Substitutions in a Minibinder Against FabZ

The target was the 3-hydroxyacyl-[acyl-carrier-protein] dehydratase FabZ from Planctomycetota.

Target sequence: MSVQEIENRIPHRAPMRLVDEIVSEDDKRIVCRKTFRDDESFVQGHFPGYPLVPGVIQCECCLQAGAILLQKFTPEGDDVIPVATRMDNVKFKNMVRPGDTVQIEVTLKEQLSNAFFLTGKMTIDGKTTARLDFACSVTTPRESNSAAPKKESGV

Starting binder sequence: GKRLRLVQVLAFDMDTGALKVIPPEEFELPENVSVLFKMEGYYVFRFVQEVDGKKYLVYAFFEEQ

Folding the sequences together gives this model.
């Protein structure tokens, strides 16, 4: 699937769109791919002589892949995306460097009303670099009584 | 005790992807921060913050004292 297809499904754009390709997708599971470049802005100065992708960027990859998978449950509007409400069991097992291509696998484990519970796993050539559990809520920004303008907590 | 001390703040410019490491003494945690999780010995808040029209994705790391 092309970058244009991804950008039709989620509002994220380069350089903070962290998904290059949808490899496969079904009702409960999505596999995406991202190749990190030497010129990624978030690795500049992180760290001199030893560039690394920040660990939390791996979380963001999973949240974005999750948003793509859950897009079919967003009932209205192109700007509505799932809002991340919880993250658990976040583990970073191996470093990710510029030049690496990661697979981003997200599985929908359970849905309770408008709350969705997912697992995310990132691999390089089958070797796990990160994993997390996370929850998303599907609500439009205008359905909240939290008034605007407000801080966004979504992916 | 169960007090939390802010020890690291990572802010990603959502337009450029640039990472800024903000000294804890220069950072004020905004009200209504909604996502909290525990990771590798830290308690972490994740949120989007808008400053002067620019949006930042922020991860704020706390240690338990």
């Amino acid at each position: 699937m092309s970058v244009q297809e991804i950008e039709n499904r989620i509002p994220h754009r380069a350089p903070m769109r962290l998904v290059d390709e949808i490899v496969s997708e079904d009702d409960k599971r999505i596999v995406c791919r991202k190749t990190f470049r030497d010129d990624e802005s978030f690795v500049q100065g992180h760290f001199p002589g030893y560039p690394l992708v920040p660990g939390v960027i791996q979380c963001e990859c999973c949240l974005q892949a999750g948003a793509i998978l859950l897009q079919k449950f967003t009932p209205e509007g192109d700007d509505v995306i799932p809002v991340a409400t919880r993250m658990d069991n976040v583990k970073f097992k191996n470093m990710v460097r510029p030049g690496d291509t990661v697979q981003i696998e997200v599985t929908l484990k359970e849905q309770l009303s408008n709350a969705f519970f997912l697992t995310g796993k990132m691999t390089i050539d089958g070797k796990t670099t990160a994993r997390l559990d996370f929850a998303c809520s599907v609500t439009t920004p205008r359905e909240s009584n939290s008034a605007a303008p407000k801080k966004e907590s979504g992916v | 005790g169960k007090r939390l001390r802010l020890v690291q703040v990572l802010a990603f410019d959502m337009d450029t992807g640039a990472l800024k490491v903000i000294p804890p003494e220069e950072f004020e945690l905004p009200e209504n921060v909604s996502v909290l999780f525990k990771m590798e010995g830290y308690y972490v808040f994740r949120f989007v913050q808008e400053v002067d029209g620019k949006k930042y994705l922020v991860y704020a790391f706390f240690e338990e004292q």

All structures and all effects of substitution were predicted by computation, not measured.

1. The first mutant had leucine in place of Arg46, a residue of the binder's fourth strand that formed a salt bridge with target Glu60, lay against target Leu63 and hydrogen-bonded to the backbone of target Gly154. Its predicted affinity sank far below that of the baseline, the starting design. No reliable bound structure emerged, probably because leucine could supply neither polar interaction.

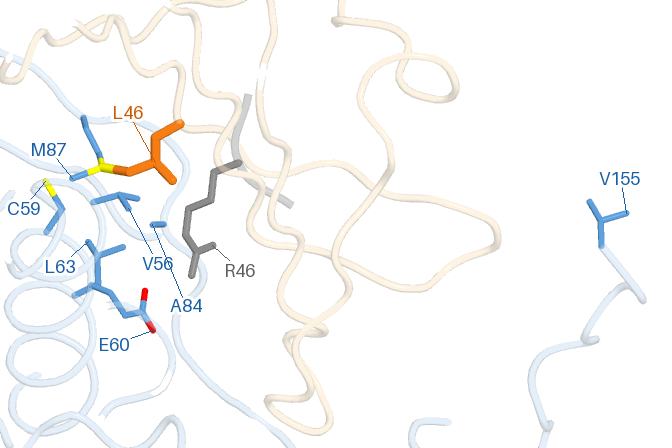
Leucine (new side chain, orange) in place of Arg46 (old side chain, gray), with target residues (blue) including Glu60 and Leu63. Each close-up shows one of several predicted models, with close polar atoms joined by dashes; the text follows the consensus of the predictions, so the two can differ.

2. Histidine was put in place of Leu57, which rested against target Glu60 from the binder's fifth strand. The computed outcome was a large loss of binding. The binder could not be placed with confidence, suggesting that a rigid, polar ring was a poor replacement for an aliphatic chain.

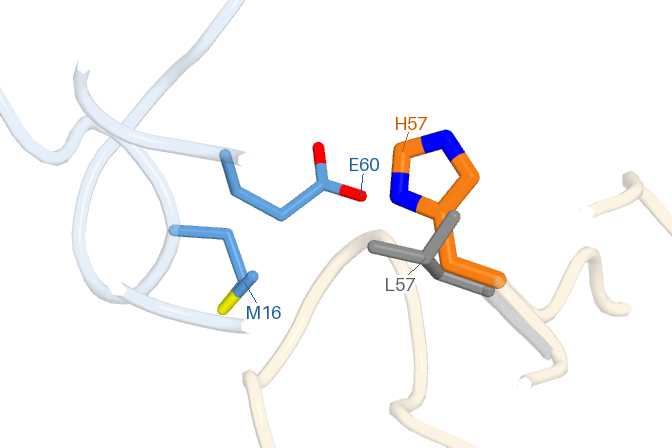
Histidine in place of Leu57, with target Met16 and Glu60.

3. Carrying lysine in place of Leu57, the same neighbor of target Glu60, the binder formed a modelled interaction weaker than the baseline's. Lysine kept the contact and added a salt bridge to Glu60. Its methylene groups may have partly imitated leucine, while the ion pair failed to repay the cost of desolvating a charge.

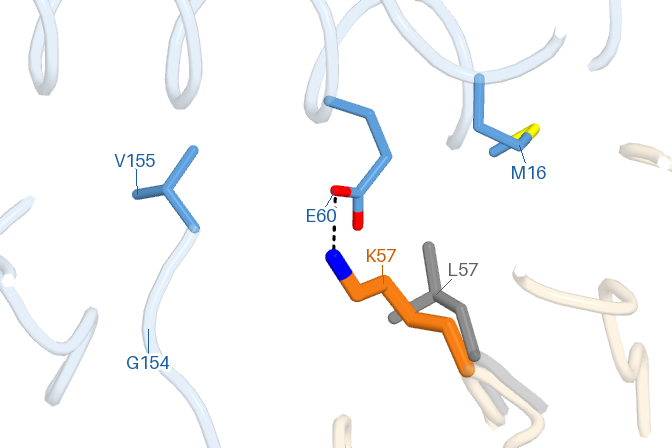
Lysine in place of Leu57, with target Met16, Glu60, Gly154 and Val155.

4. Alanine was tried in place of Leu57, again beside target Glu60; predicted binding dropped steeply. The methyl group scarcely reached Glu60, and binder Glu40 lost its hydrogen bond to the backbone of target Phe92. Together, the three replacements implied that this site needed both leucine's reach and its nonpolar character.

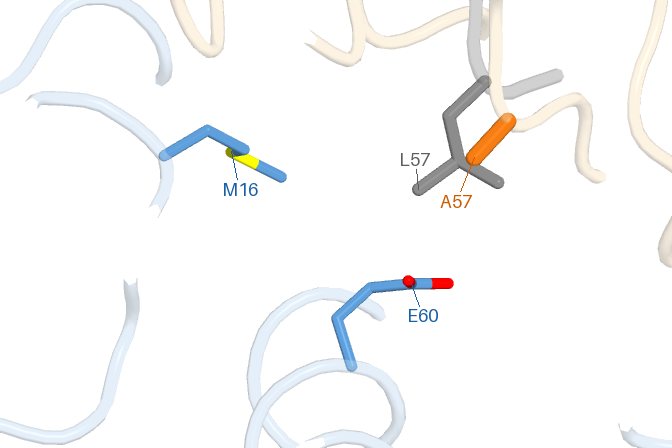
Alanine in place of Leu57, with target Met16 and Glu60.

5. This mutant combined valine in place of Asp13, a first-strand residue that grazed target Met16, with tyrosine in place of Arg46, the salt-bridge partner of target Glu60. With both made, binding was expected to be much poorer. No dependable binding mode was found. Removal of the salt bridge was a plausible cause, although neither substitution was examined alone.

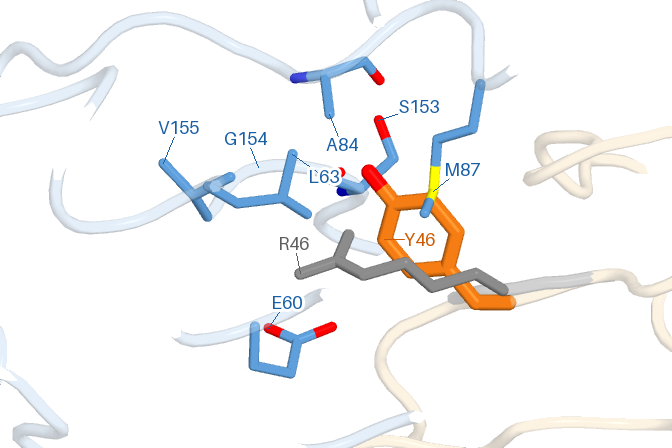
Tyrosine in place of Arg46, laid onto the baseline's pose, with target residues including Glu60 and Leu63.

6. Threonine was introduced in place of Ala18, which brushed target Ser41 from the second strand, along with isoleucine in place of Glu40, a loop residue hydrogen-bonded to the backbone of target Phe92. The predicted verdict was severe impairment. The bound arrangement became uncertain. An isoleucine side chain could form no hydrogen bond, but the damage could not be assigned to either change.

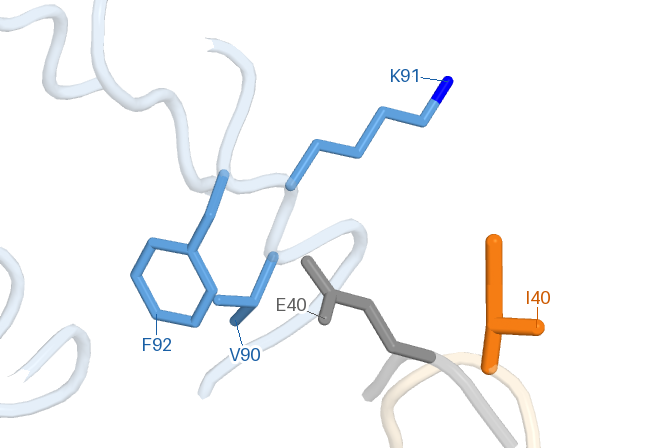
Isoleucine in place of Glu40, laid onto the baseline's pose, with target Val90, Lys91 and Phe92.

7. One binder loop received tryptophan in place of Met14, which lightly touched target Met16, and methionine in place of Thr16, whose backbone hydrogen-bonded to target Ser41. The mutant's computed affinity fell below the baseline's. Tryptophan met target Ser153, and the bond to Ser41 was joined by another from binder Gly17, but binder Glu40 lost its bond to target Phe92. The larger side chains may have shifted the binder, though their separate effects were unknown.

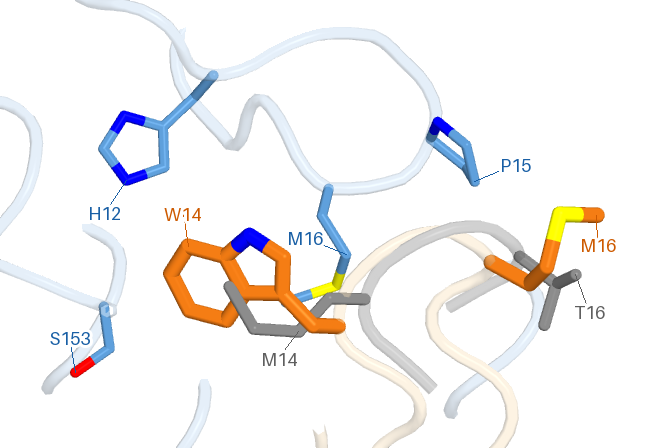
Tryptophan in place of Met14 and methionine in place of Thr16, with target His12, Pro15, Met16 and Ser153.

8. Glutamine went in place of Met39, a third-strand residue packed against target Val90 and Phe92. The modelled outcome was a loss of binding. Glutamine retained only the Val90 contact, and the hydrogen bond from binder Glu40 to Phe92 also disappeared. A polar amide presumably suited this hydrophobic patch less well than a thioether.

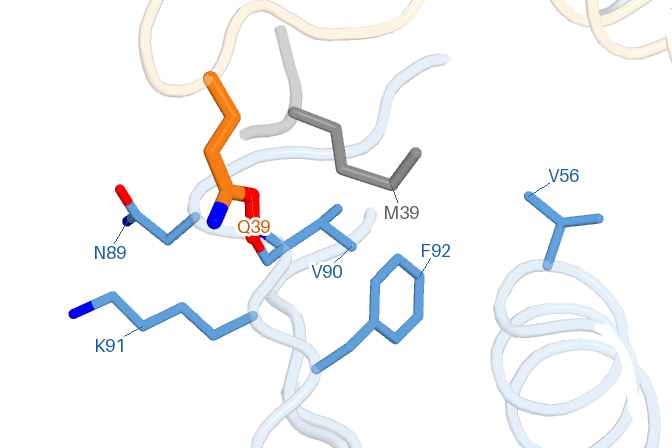
Glutamine in place of Met39, with target residues including Val90 and Phe92.

9. This mutant had histidine in place of Ala18, marginally in contact with target Ser41, and leucine in place of Arg46, the partner of target Glu60, Leu63 and Gly154. Carrying both, the binder formed a predicted interaction far weaker than the baseline's. No trustworthy complex resulted. The leucine had done as much on its own, so the histidine's effect could not be judged.

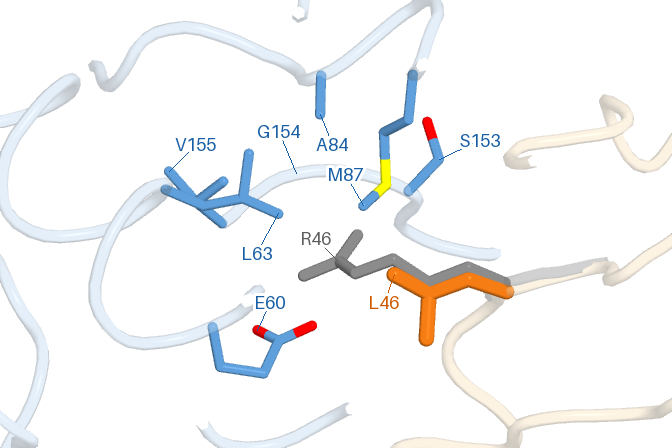
Leucine in place of Arg46, laid onto the baseline's pose, with target residues including Glu60, Leu63 and Gly154.

10. Arginine was tried in place of Val48, a fourth-strand residue lying against target Glu152; modelled binding rose, and this mutant became the baseline. Arginine hydrogen-bonded to the backbone of Val155, the target's last residue, and binder Met14 settled against target Met16. These gains apparently outweighed the loss of the bond between binder Glu40 and target Phe92, which thus seemed dispensable.

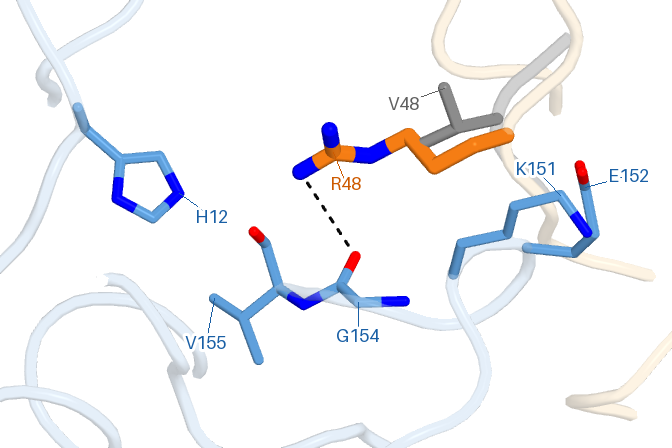
Arginine in place of Val48, with target residues including Glu152 and Val155.

11. Arginine was put in place of Phe12, whose ring projected from the first strand among target Met16, Phe42, Pro54, Val56 and Ile57. With this change, binding was expected to be far poorer than the new baseline's. The binder had no well-defined position, probably because a charged group could not be accommodated in so nonpolar a pocket.

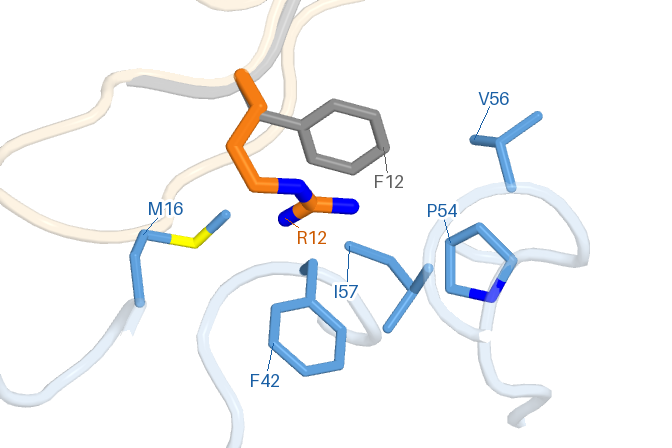
Arginine in place of Phe12, laid onto the baseline's pose, with target Met16, Phe42, Pro54, Val56 and Ile57.

12. When glutamate was introduced in place of Asp15, a binder loop residue that skimmed target Pro15, the computed verdict was essentially no change, and the baseline was retained. Glutamate touched Pro15 just as faintly, consistent with a conservative exchange at the rim of the interface.

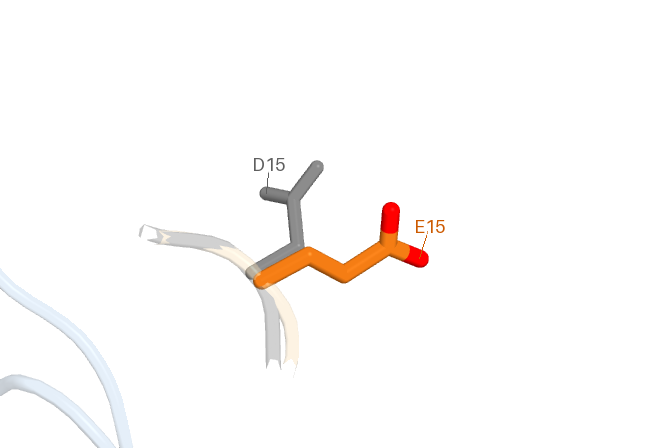
Glutamate in place of Asp15, with no target residue near enough to be drawn.

13. The next mutant had tyrosine in place of Asp15, at the same glancing contact with target Pro15. Its predicted affinity sank below the baseline's. Tyrosine engaged Pro15 no further, and binder Met14 lost its packing against target Met16. Since glutamate had been tolerated, the ring's bulk or the missing charge may have disturbed the loop.

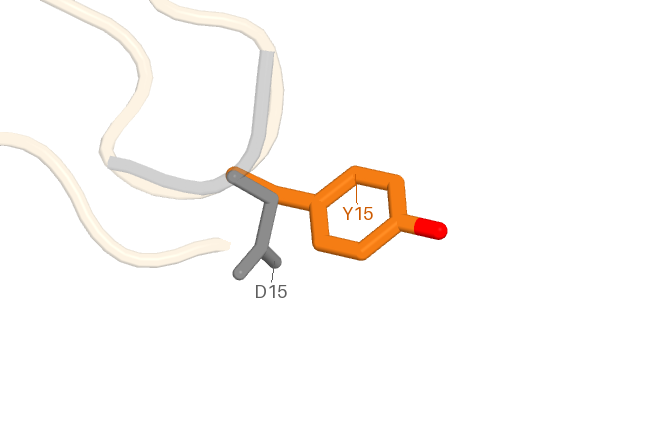
Tyrosine in place of Asp15, with no target residue near enough to be drawn.

14. Valine went in place of Leu36, a third-strand residue that hardly met target Met87. The modelled outcome was no real change in binding, and the substitution was not kept. Valine remained equally peripheral, so the position probably contributed little to recognition.

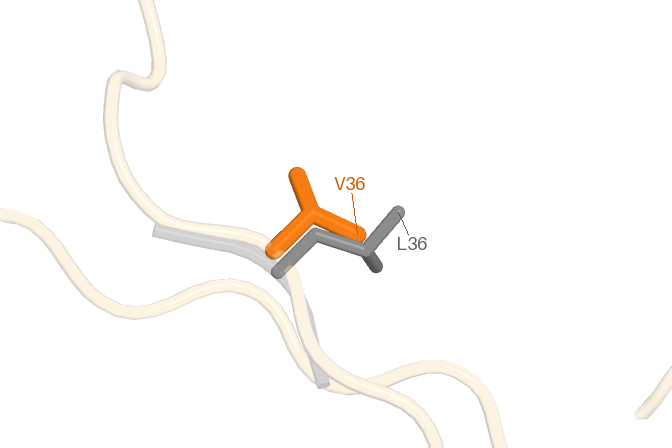
Valine in place of Leu36, with no target residue near enough to be drawn.

15. Valine was put in place of Gly17, a second-strand residue that shared a main-chain hydrogen bond with target Phe42. Carrying it, the binder formed a computed interaction much weaker than the baseline's. Valine contacted target Pro15, Met16 and Phe42, but the hydrogen bond was gone, as was the packing of binder Met14. The added side chain probably held the two backbones apart.

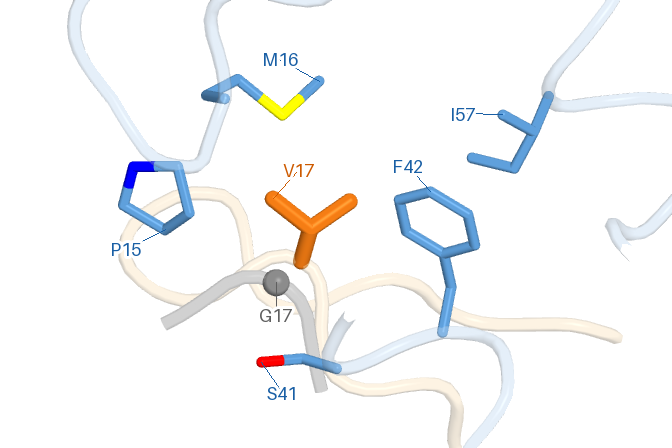
Valine in place of Gly17, with target residues including Pro15, Met16 and Phe42.

16. Tyrosine was tried in place of Ser34, a binder loop residue without a lasting target contact, together with histidine in place of Arg48, which bonded to the backbone of target Val155. Predicted binding rose, and both substitutions passed into the baseline. Tyrosine only grazed target Thr85, while histidine exchanged the hydrogen bond for packing against target Ser153. The compact ring may have fitted the target's C-terminal segment better, but neither change could be credited alone.

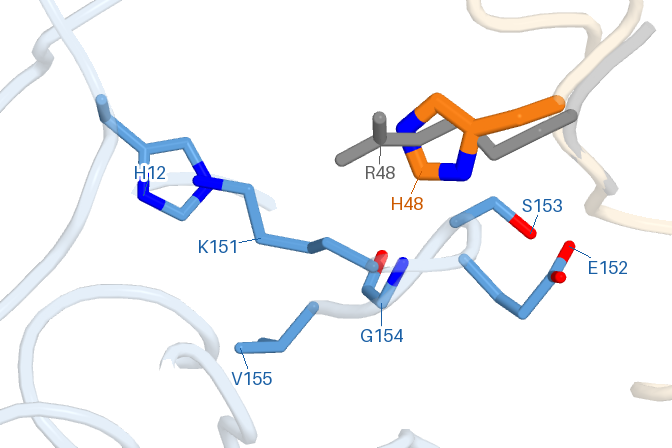
Histidine in place of Arg48, with target residues including Ser153 and Val155.

17. With valine in place of Thr16, the binder loop residue whose backbone bonded to target Ser41, binding was expected to be poorer than the new baseline's. The backbone bond persisted, so the contacts did not explain the result. Because the two side chains were similar in shape, threonine's hydroxyl may have mattered to the loop's conformation or solvation.

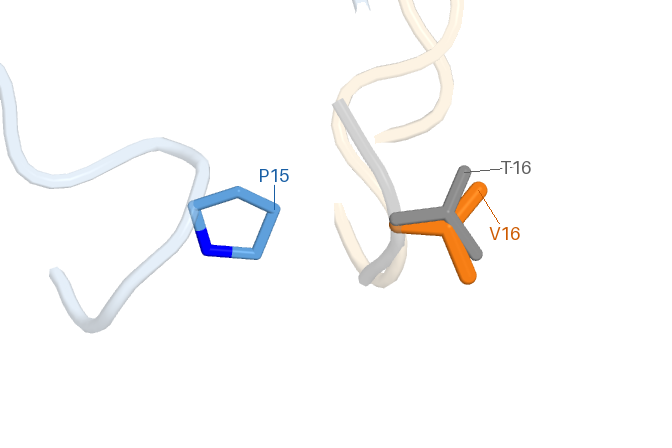
Valine in place of Thr16, with target Pro15.

18. Glutamine was introduced in place of Leu19, which lay against target Phe42 and His46 from the second strand. The predicted verdict was impairment. Glutamine made only faint contact with target Ser41, Phe42, His46 and Pro54, and binder His48 lost its packing against target Ser153. The target's two aromatic rings seemed to prefer a hydrocarbon partner to an amide.

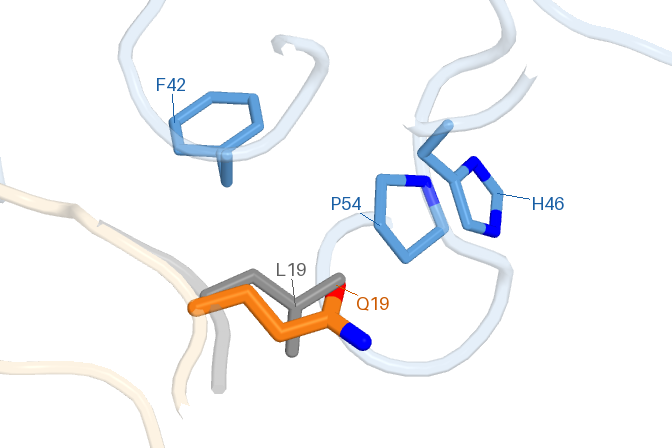
Glutamine in place of Leu19, with target Phe42, His46 and Pro54.

The best design overall was mutant 16, with tyrosine in place of Ser34 and histidine in place of the original Val48. It was predicted to bind better than the starting design, and its interface was modelled with confidence.

Final binder sequence: GKRLRLVQVLAFDMDTGALKVIPPEEFELPENVYVLFKMEGYYVFRFHQEVDGKKYLVYAFFEEQ

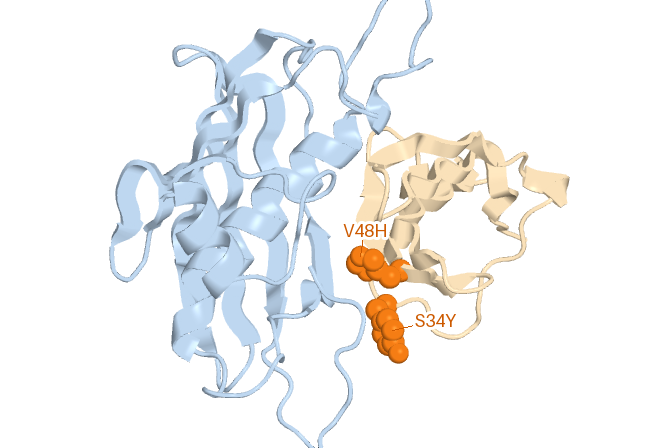
The whole final complex, with the target pale blue, the binder pale orange and the side chains that differ from the start as orange spheres.

The predictions favored a binder that surrounded target Glu60 with a salt bridge from Arg46, a hydrogen bond from Tyr59 and aliphatic packing from Leu57. They also favored nonpolar side chains on the target's hydrophobic surfaces: binder Phe12 among target Phe42, Pro54, Val56 and Ile57, binder Leu19 against target Phe42 and His46, and binder Met39 against target Val90 and Phe92. Binder Val35 and Phe37 covered the area around target Met87, although they, like Tyr59, were never varied.

Where the binder's backbone met target Ser41 and Phe42, the predictions preferred threonine at position 16 and glycine at 17, with an acidic residue at 15. Facing the target's C-terminal segment, position 48 did better with arginine than with valine, and better again with histidine when accompanied by binder Tyr34. The binder changes to avoid, on these predictions, were removing Arg46, shortening Leu57 or making it polar, putting charged or polar groups at 12, 19 or 39, and adding bulk or hydrophobicity from 14 to 17.